# Editing a nanobody against an XRE-family transcriptional regulator

Our target was a transcriptional regulator with an XRE-family HTH domain, from Comamonadaceae.

Target sequence: MARHLPQESLSGNPQIRTLEDLGLTVRSARARGRLRIDDAAAFIGVSADMLSRLENGKPVTTDRLLKVLEGLGLEMLVVPKSQALRFRDAALRDSE

Starting nanobody, numbered sequentially along the chain: QVQLVESGGGLVQAGGSLRLSCAASGRTSGILAMAWFRRAPGKEREFVAAINWRSGETYYTDSVKGRFTISRDHAKNTVSLQMNSLRPEDTAVYYCAAPFFNEDGNKPQISWGQGTRVTVSA

Modelled complex:
Amino acid sequence: MARHLPQESLSGNPQIRTLEDLGLTVRSARARGRLRIDDAAAFIGVSADMLSRLENGKPVTTDRLLKVLEGLGLEMLVVPKSQALRFRDAALRDSE
Amino acid sequence: QVQLVESGGGLVQAGGSLRLSCAASGRTSGILAMAWFRRAPGKEREFVAAINWRSGETYYTDSVKGRFTISRDHAKNTVSLQMNSLRPEDTAVYYCAAPFFNEDGNKPQISWGQGTRVTVSA
Repeated sequence: MARHLPQESLSGNPQIRTLEDLGLTVRSARARGRLRIDDAAAFIGVSADMLSRLENGKPVTTDRLLKVLEGLGLEMLVVPKSQALRFRDAALRDSE
Repeated sequence: QVQLVESGGGLVQAGGSLRLSCAASGRTSGILAMAWFRRAPGKEREFVAAINWRSGETYYTDSVKGRFTISRDHAKNTVSLQMNSLRPEDTAVYYCAAPFFNEDGNKPQISWGQGTRVTVSA
């Protein structure tokens, strides 16, 4: 039986303010692709424990974070807060 | 989608060598990495080796380090696994796998090949 995360853990919101937000976004991307955590970690070149820590909102080094984002097809944009809602709203419209 | 076809498997005596090849076709521009996994009879699938598609960085499971070499060819969209000093415990079906970004979506996916059998006789 394939592992399937609950629908609510599949977040489309790109706005990140906490490690918990970041972890949910990473987990959601992996879950949408139906990737086992050990397979994803192997392709990325990180340990499954490290990827699990990131997905659960625990601290990881920024170099490993960037490797995970690349491996899951995610892009980080760092923008002024005044512009953040515009980018978030555009991303949510496209995902509908 | 990305389609993967493995080749190069066969029967070899212990201590011998084999070279596996995996050709990717279809929408290959979104490939993020390529990897080899293997499944021995009665065992779970295990990771063997991977190569990051853009950077060329390689990763190996401990039992194959120094014996196996993964390499990529961007022009042919292929990955190869050079397997030297083969042992009977390397006997398995070897699968090529490629995570890729779907052009129509915002999520990674994995394509799996059909597998190629490697048998190492004592």

Every structure and effect here was predicted, and none came from a measurement.

## 1. P108S

Our first mutant, P108S in CDR3, had lower predicted affinity than the starting design, our initial baseline. The proline had rested against the target's A29, L35 and L72, and with serine the complex could not be modelled reliably. A small polar side chain was probably a poor match for that nonpolar patch.

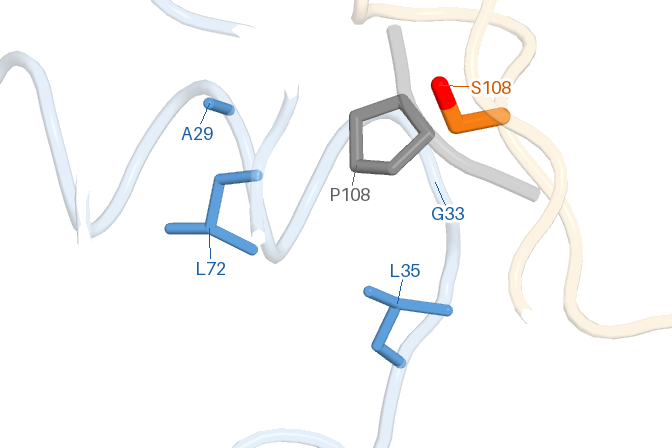
P108S laid onto the earlier design's pose, with the old side chain in gray, the new one in orange and target residues A29, G33, L35 and L72 in blue. Each close-up shows one of several predicted models, with close polar atoms joined by dashes; the discussion ignores those that don't recur across predictions.

## 2. A35F

A35F, in CDR1, was computed to be strongly unfavorable. The alanine had sat against F43, on a target helix, and the mutant had no convincing bound arrangement. Two aromatic rings can pack well together, but they need room, which this spot seemed to lack.

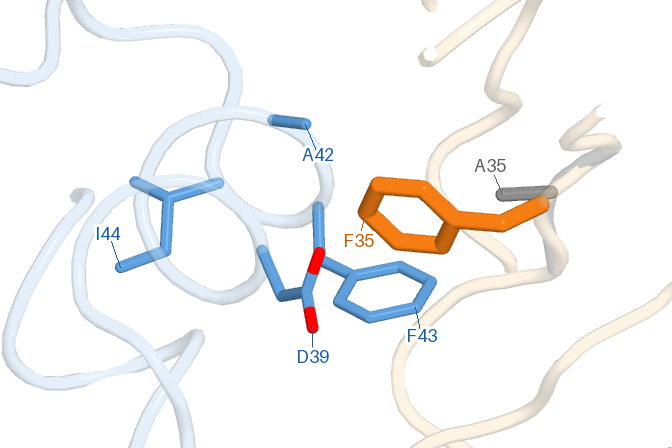
A35F laid onto the earlier design's pose, with target residues D39, A42, F43 and I44.

## 3. Q109M

Back in CDR3, Q109M left predicted affinity about the same. Glutamine had only grazed the target's G33 and L35, and methionine just brushed L35. Elsewhere, the binder's F37 reached target A42 and its F101 reached target L72 and G73. Notice that these added contacts brought no clear benefit, so the baseline stayed.

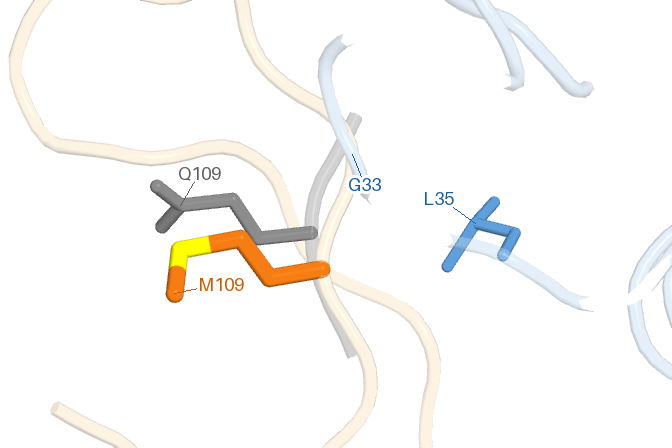
Q109M beside target residues G33 and L35.

## 4. A33L

A33L, in CDR1, was expected to hurt badly. This alanine had also touched the target's F43, and with leucine the nanobody could not be placed with any certainty. The likeliest reading was that a larger, branched side chain crowded the ring.

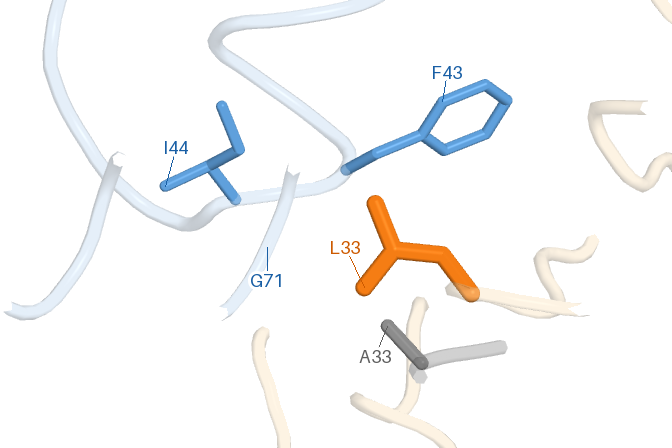
A33L with target residues F43, I44 and G71.

## 5. A33S

With A33S at the same position, predicted affinity was much higher, and this mutant became the baseline. Serine touched the target's F43 more lightly than alanine had, while the binder's F101 gained a contact with target G73. Staying small may have avoided leucine's crowding, but these contacts did not explain so large a gain.

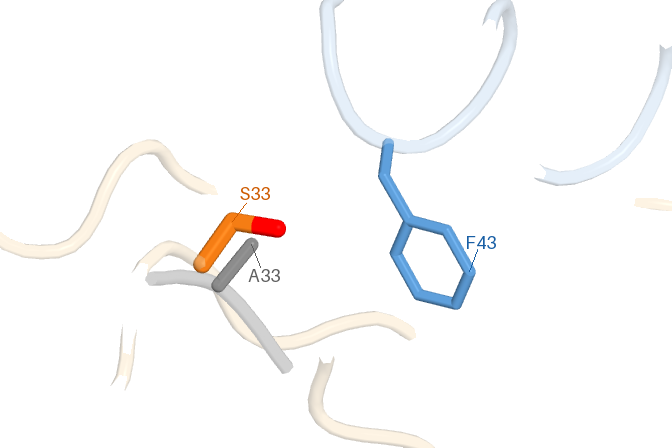
A33S next to target residue F43.

## 6. P108V

P108V was computed to be roughly neutral and was not kept. In this baseline, the CDR3 proline lay against the target's A29, G33 and L35. Valine met L35 and L72 instead, and the binder's L32 lost touch with target G73. Set beside the serine result at position 108, this suggested that nonpolar character mattered more than the proline ring itself.

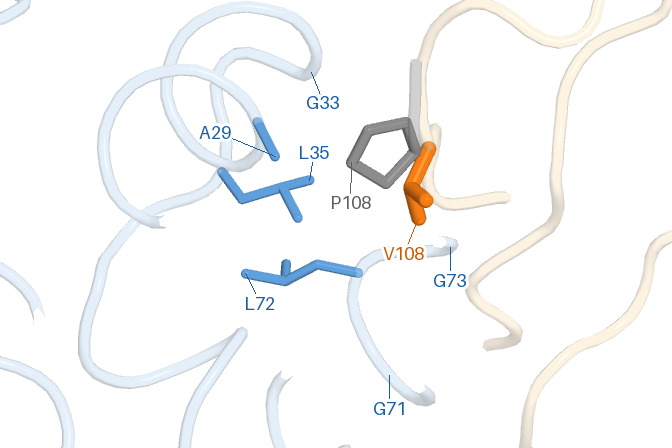
P108V among target residues A29, G33, L35, L72 and G73.

## 7. E57W

In CDR2, E57W gave far lower predicted affinity. The glutamate had formed a salt bridge with the target's K67, and the tryptophan mutant yielded no trustworthy complex. Losing the charge pair was a plausible cause, although the bulk of the new ring could also have contributed.

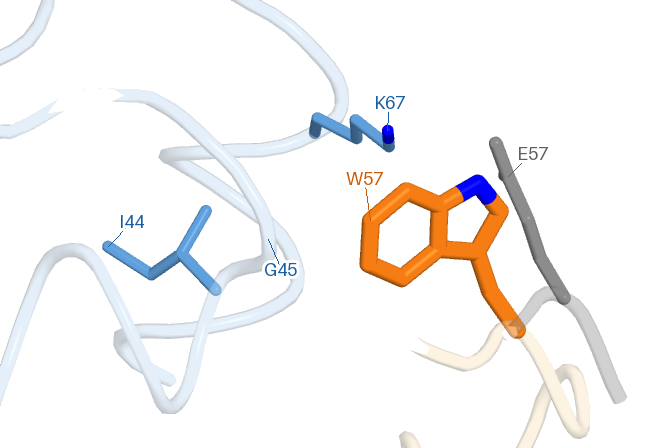
E57W with target residues I44, G45 and K67.

## 8. N52Y

N52Y, also in CDR2, was computed to be highly unfavorable. Asparagine had donated a hydrogen bond to the target's E70, and with tyrosine the binding arrangement became uncertain. Tyrosine can donate such a bond too, but its hydroxyl sits much farther from the backbone, so it probably could not stand in for the short amide.

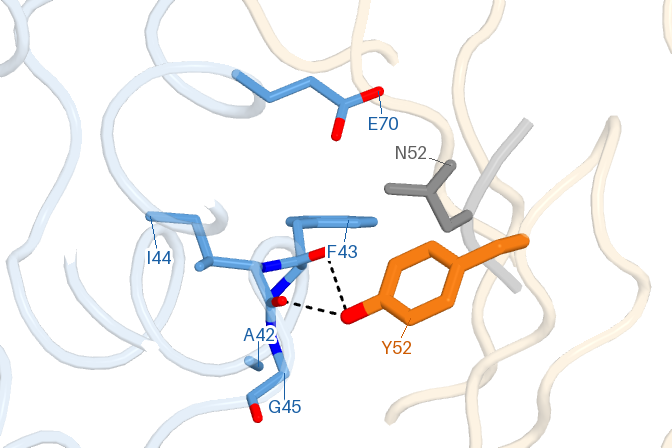
N52Y with target residues A42 through G45 and E70.

## 9. Y59I

Another CDR2 edit, Y59I, was expected to hurt. Tyrosine had lain across the target's I44 and G45 and hydrogen-bonded to the backbone of I44. Isoleucine kept only the G45 contact. It is shorter and has no hydroxyl, which likely accounted for the decline.

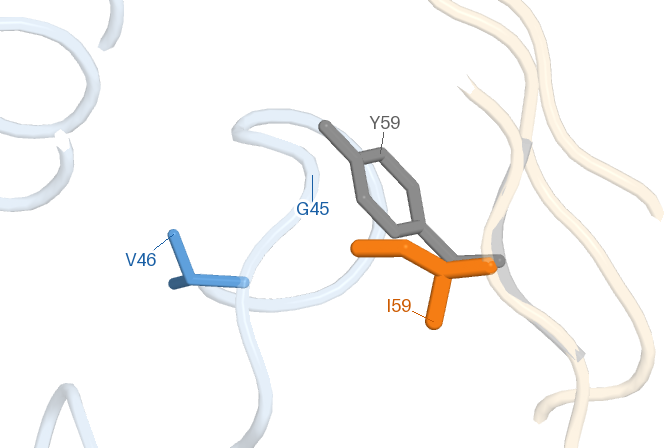
Y59I, with the old binder laid onto the new pose, near target residues G45 and V46.

## 10. K107L

Predicted affinity was much lower for K107L, in CDR3. Leucine touched the target's R32 and G33 just as lysine had, so we have to look farther away. The binder's N52 lost its hydrogen bond to target E70, and its Y59 lost the one to the backbone of target I44. Meanwhile, binder L32 moved from target G73 to G71, and binder S33 gained a hydrogen bond to the backbone of target F43. The interface may have shifted at the expense of CDR2, though why leucine would cause that was unclear.

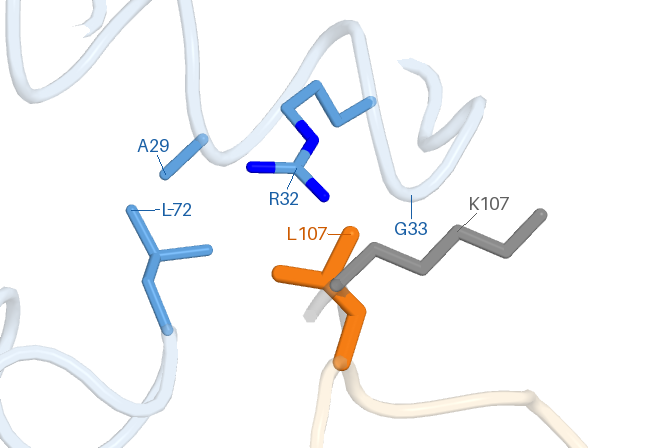
K107L with target residues A29, R32, G33 and L72.

## 11. G105L/K107W

The CDR3 pair G105L/K107W was computed to be favorable, and both edits entered the baseline. Position 105 made no lasting target contact as either glycine or leucine. At 107, where lysine had touched the target's R32 and G33, tryptophan lay against R32 and hydrogen-bonded to its backbone. In exchange, the backbone of binder N106 lost its hydrogen bond to that arginine, and binder P108 lost contact with target G33 and L35. It is tempting to credit the tryptophan, but this mutant could not separate the two edits.

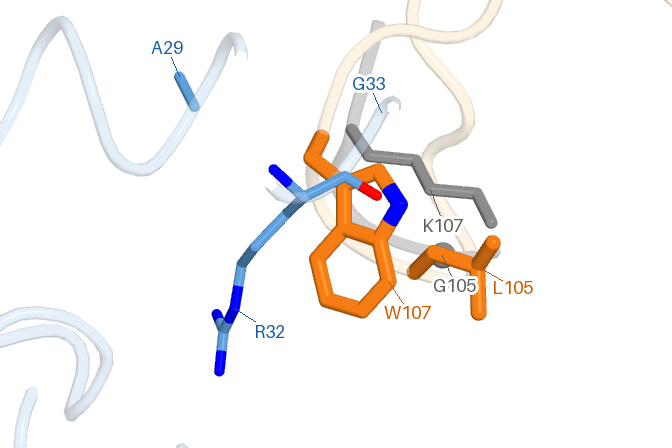
G105L/K107W with target residues A29, R32 and G33.

## 12. Y59R

Y59R, in CDR2, was expected to hurt severely. Arginine kept the contact with the target's G45 and found a hydrogen bond to the backbone of target A42, but gave up tyrosine's packing and hydrogen bond at target I44. Both replacements had now lost I44, which suggested that the fit of the ring and hydroxyl there was hard to reproduce.

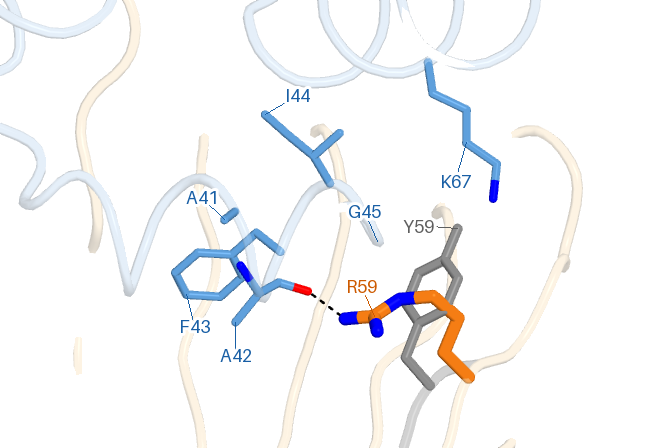
Y59R with target residues A41 through G45 and K67.

## 13. P99L

P99L, in CDR3, gave higher predicted affinity and was carried forward. Proline had touched only the target's F43, whereas leucine reached both F43 and L35, plausibly filling the nonpolar space between them. Other contacts appeared too: binder S33 hydrogen-bonded to the backbone of target F43, binder Y59 met target K67, and the framework's W112 met target D39. Some of the benefit may therefore have come from a better overall seating.

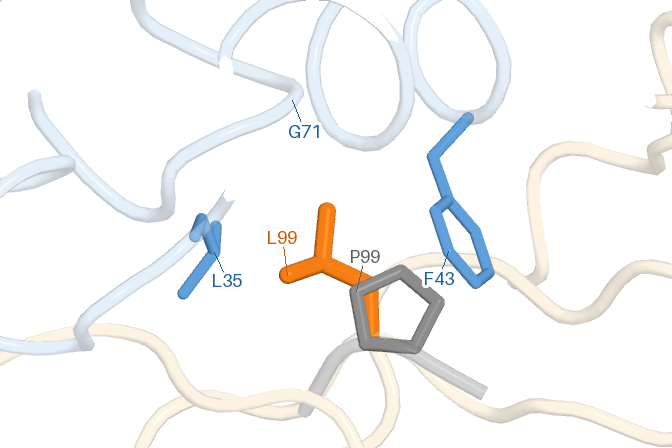
P99L with target residues L35, F43 and G71.

## 14. W107G

W107G was expected to make little difference, and the baseline was retained. Glycine hardly reached the target's R32, losing tryptophan's packing and hydrogen bond, and binder W112 came away from target D39. However, the backbones of binder L105 and N106 both gained hydrogen bonds to R32. The CDR3 loop apparently had another way to hold that arginine, so the large ring was dispensable.

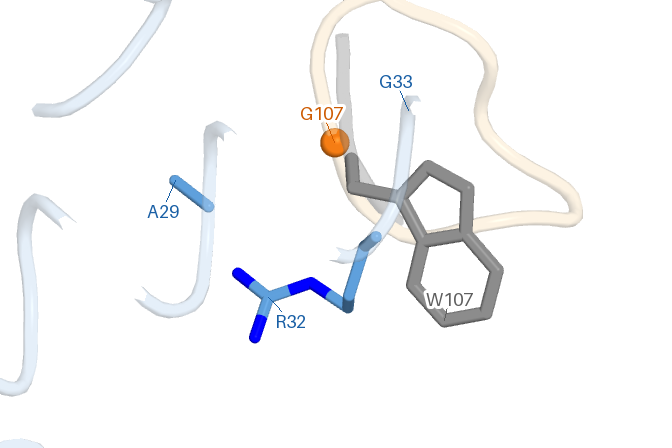
W107G with target residues A29, R32 and G33.

## 15. A35L

In CDR1, A35L was computed to be unfavorable. Leucine kept alanine's contact with the target's F43 and added A42, but the framework's F37 lost its own contact with F43. As with phenylalanine at this position, the trouble was probably size: the new side chain seemed to take up space at a neighbor's expense.

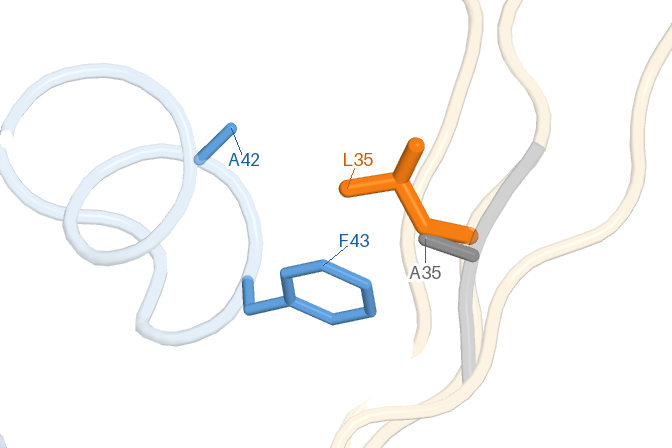
A35L beside target residues A42 and F43.

## 16. W107E

Predicted affinity was essentially unchanged by W107E, which was not adopted. Glutamate lay against the target's R32 and G33 without tryptophan's hydrogen bond, and binder W112 again lost target D39. You might have expected a salt bridge with the arginine, but none appeared. In this baseline, three very different residues served about equally well at this CDR3 position.

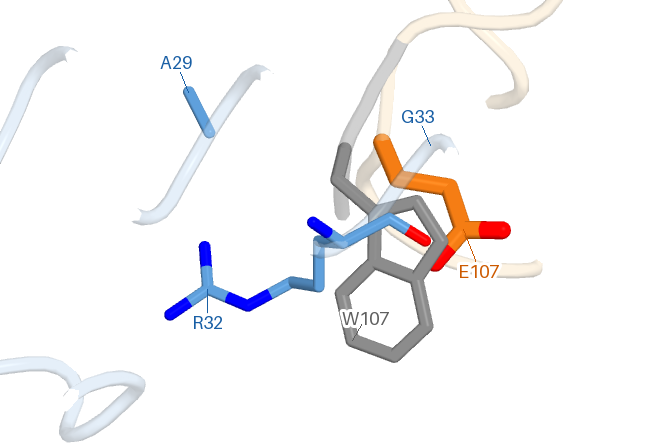
W107E with target residues A29, R32 and G33.

## 17. A97E

A97E, at the base of CDR3, was expected to hurt. Glutamate still touched the target's F43, as alanine had, while binder W112 lost its contact with target D39. Placing a charge beside a nonpolar ring, with no positive partner on the target, probably carried a cost in shedding water.

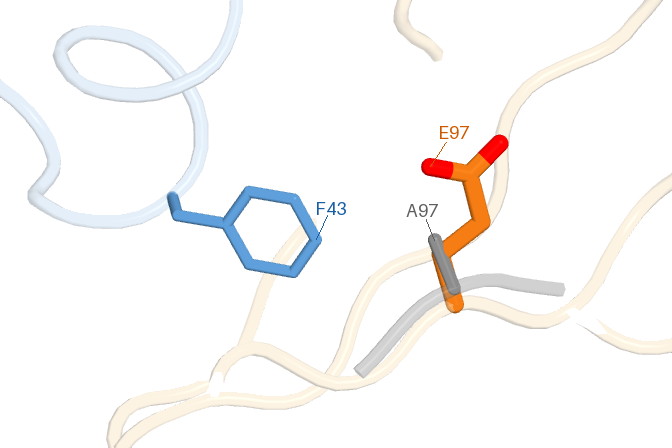
A97E next to target residue F43.

## What this target wants from a binder

The best design was mutant 13, which carried A33S/P99L/G105L/K107W. Its predicted affinity was far higher than that of the starting nanobody, and its interface was modelled with confidence.

Final sequence: QVQLVESGGGLVQAGGSLRLSCAASGRTSGILSMAWFRRAPGKEREFVAAINWRSGETYYTDSVKGRFTISRDHAKNTVSLQMNSLRPEDTAVYYCAALFFNEDLNWPQISWGQGTRVTVSA

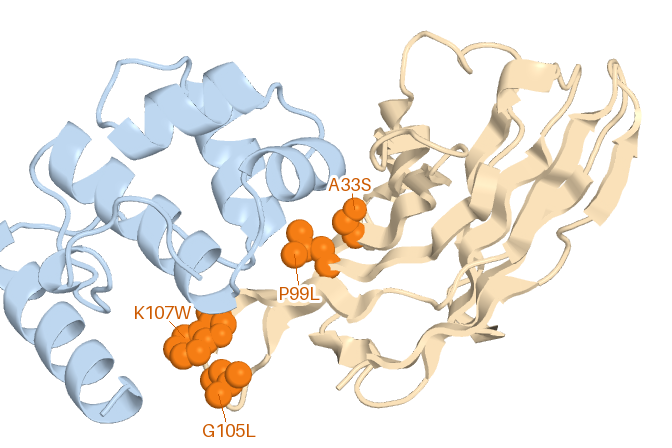
The whole final complex, with the target in pale blue, the binder in pale orange and the side chains of A33S/P99L/G105L/K107W as orange spheres.

So what should we take away? The interface centered on the target's F43, surrounded by the binder's S33, A35, F37, A97, L99 and I110. The predictions favored small residues at binder positions 33 and 35, namely serine and alanine, and alanine over glutamate at 97. Extra nonpolar reach paid off at 99, where leucine also met target L35. Nearby, binder position 108 did well with a compact nonpolar residue, either proline or valine.

In CDR2, the predictions favored keeping specific polar partners: binder N52 with target E70, binder E57 with target K67, and binder Y59 with the backbone of target I44. Salt bridges from binder R54 to target E70 and from binder R45 to target D39 were also present, though never tested. Binder position 107 was more permissive, accepting tryptophan, glycine or glutamate in the later designs, although leucine fared badly in an earlier one.

Above all, the predictions favored binders that avoided bulk at 33 and 35, a negative charge at 97 and serine at 108, and that left the CDR2 partnerships intact.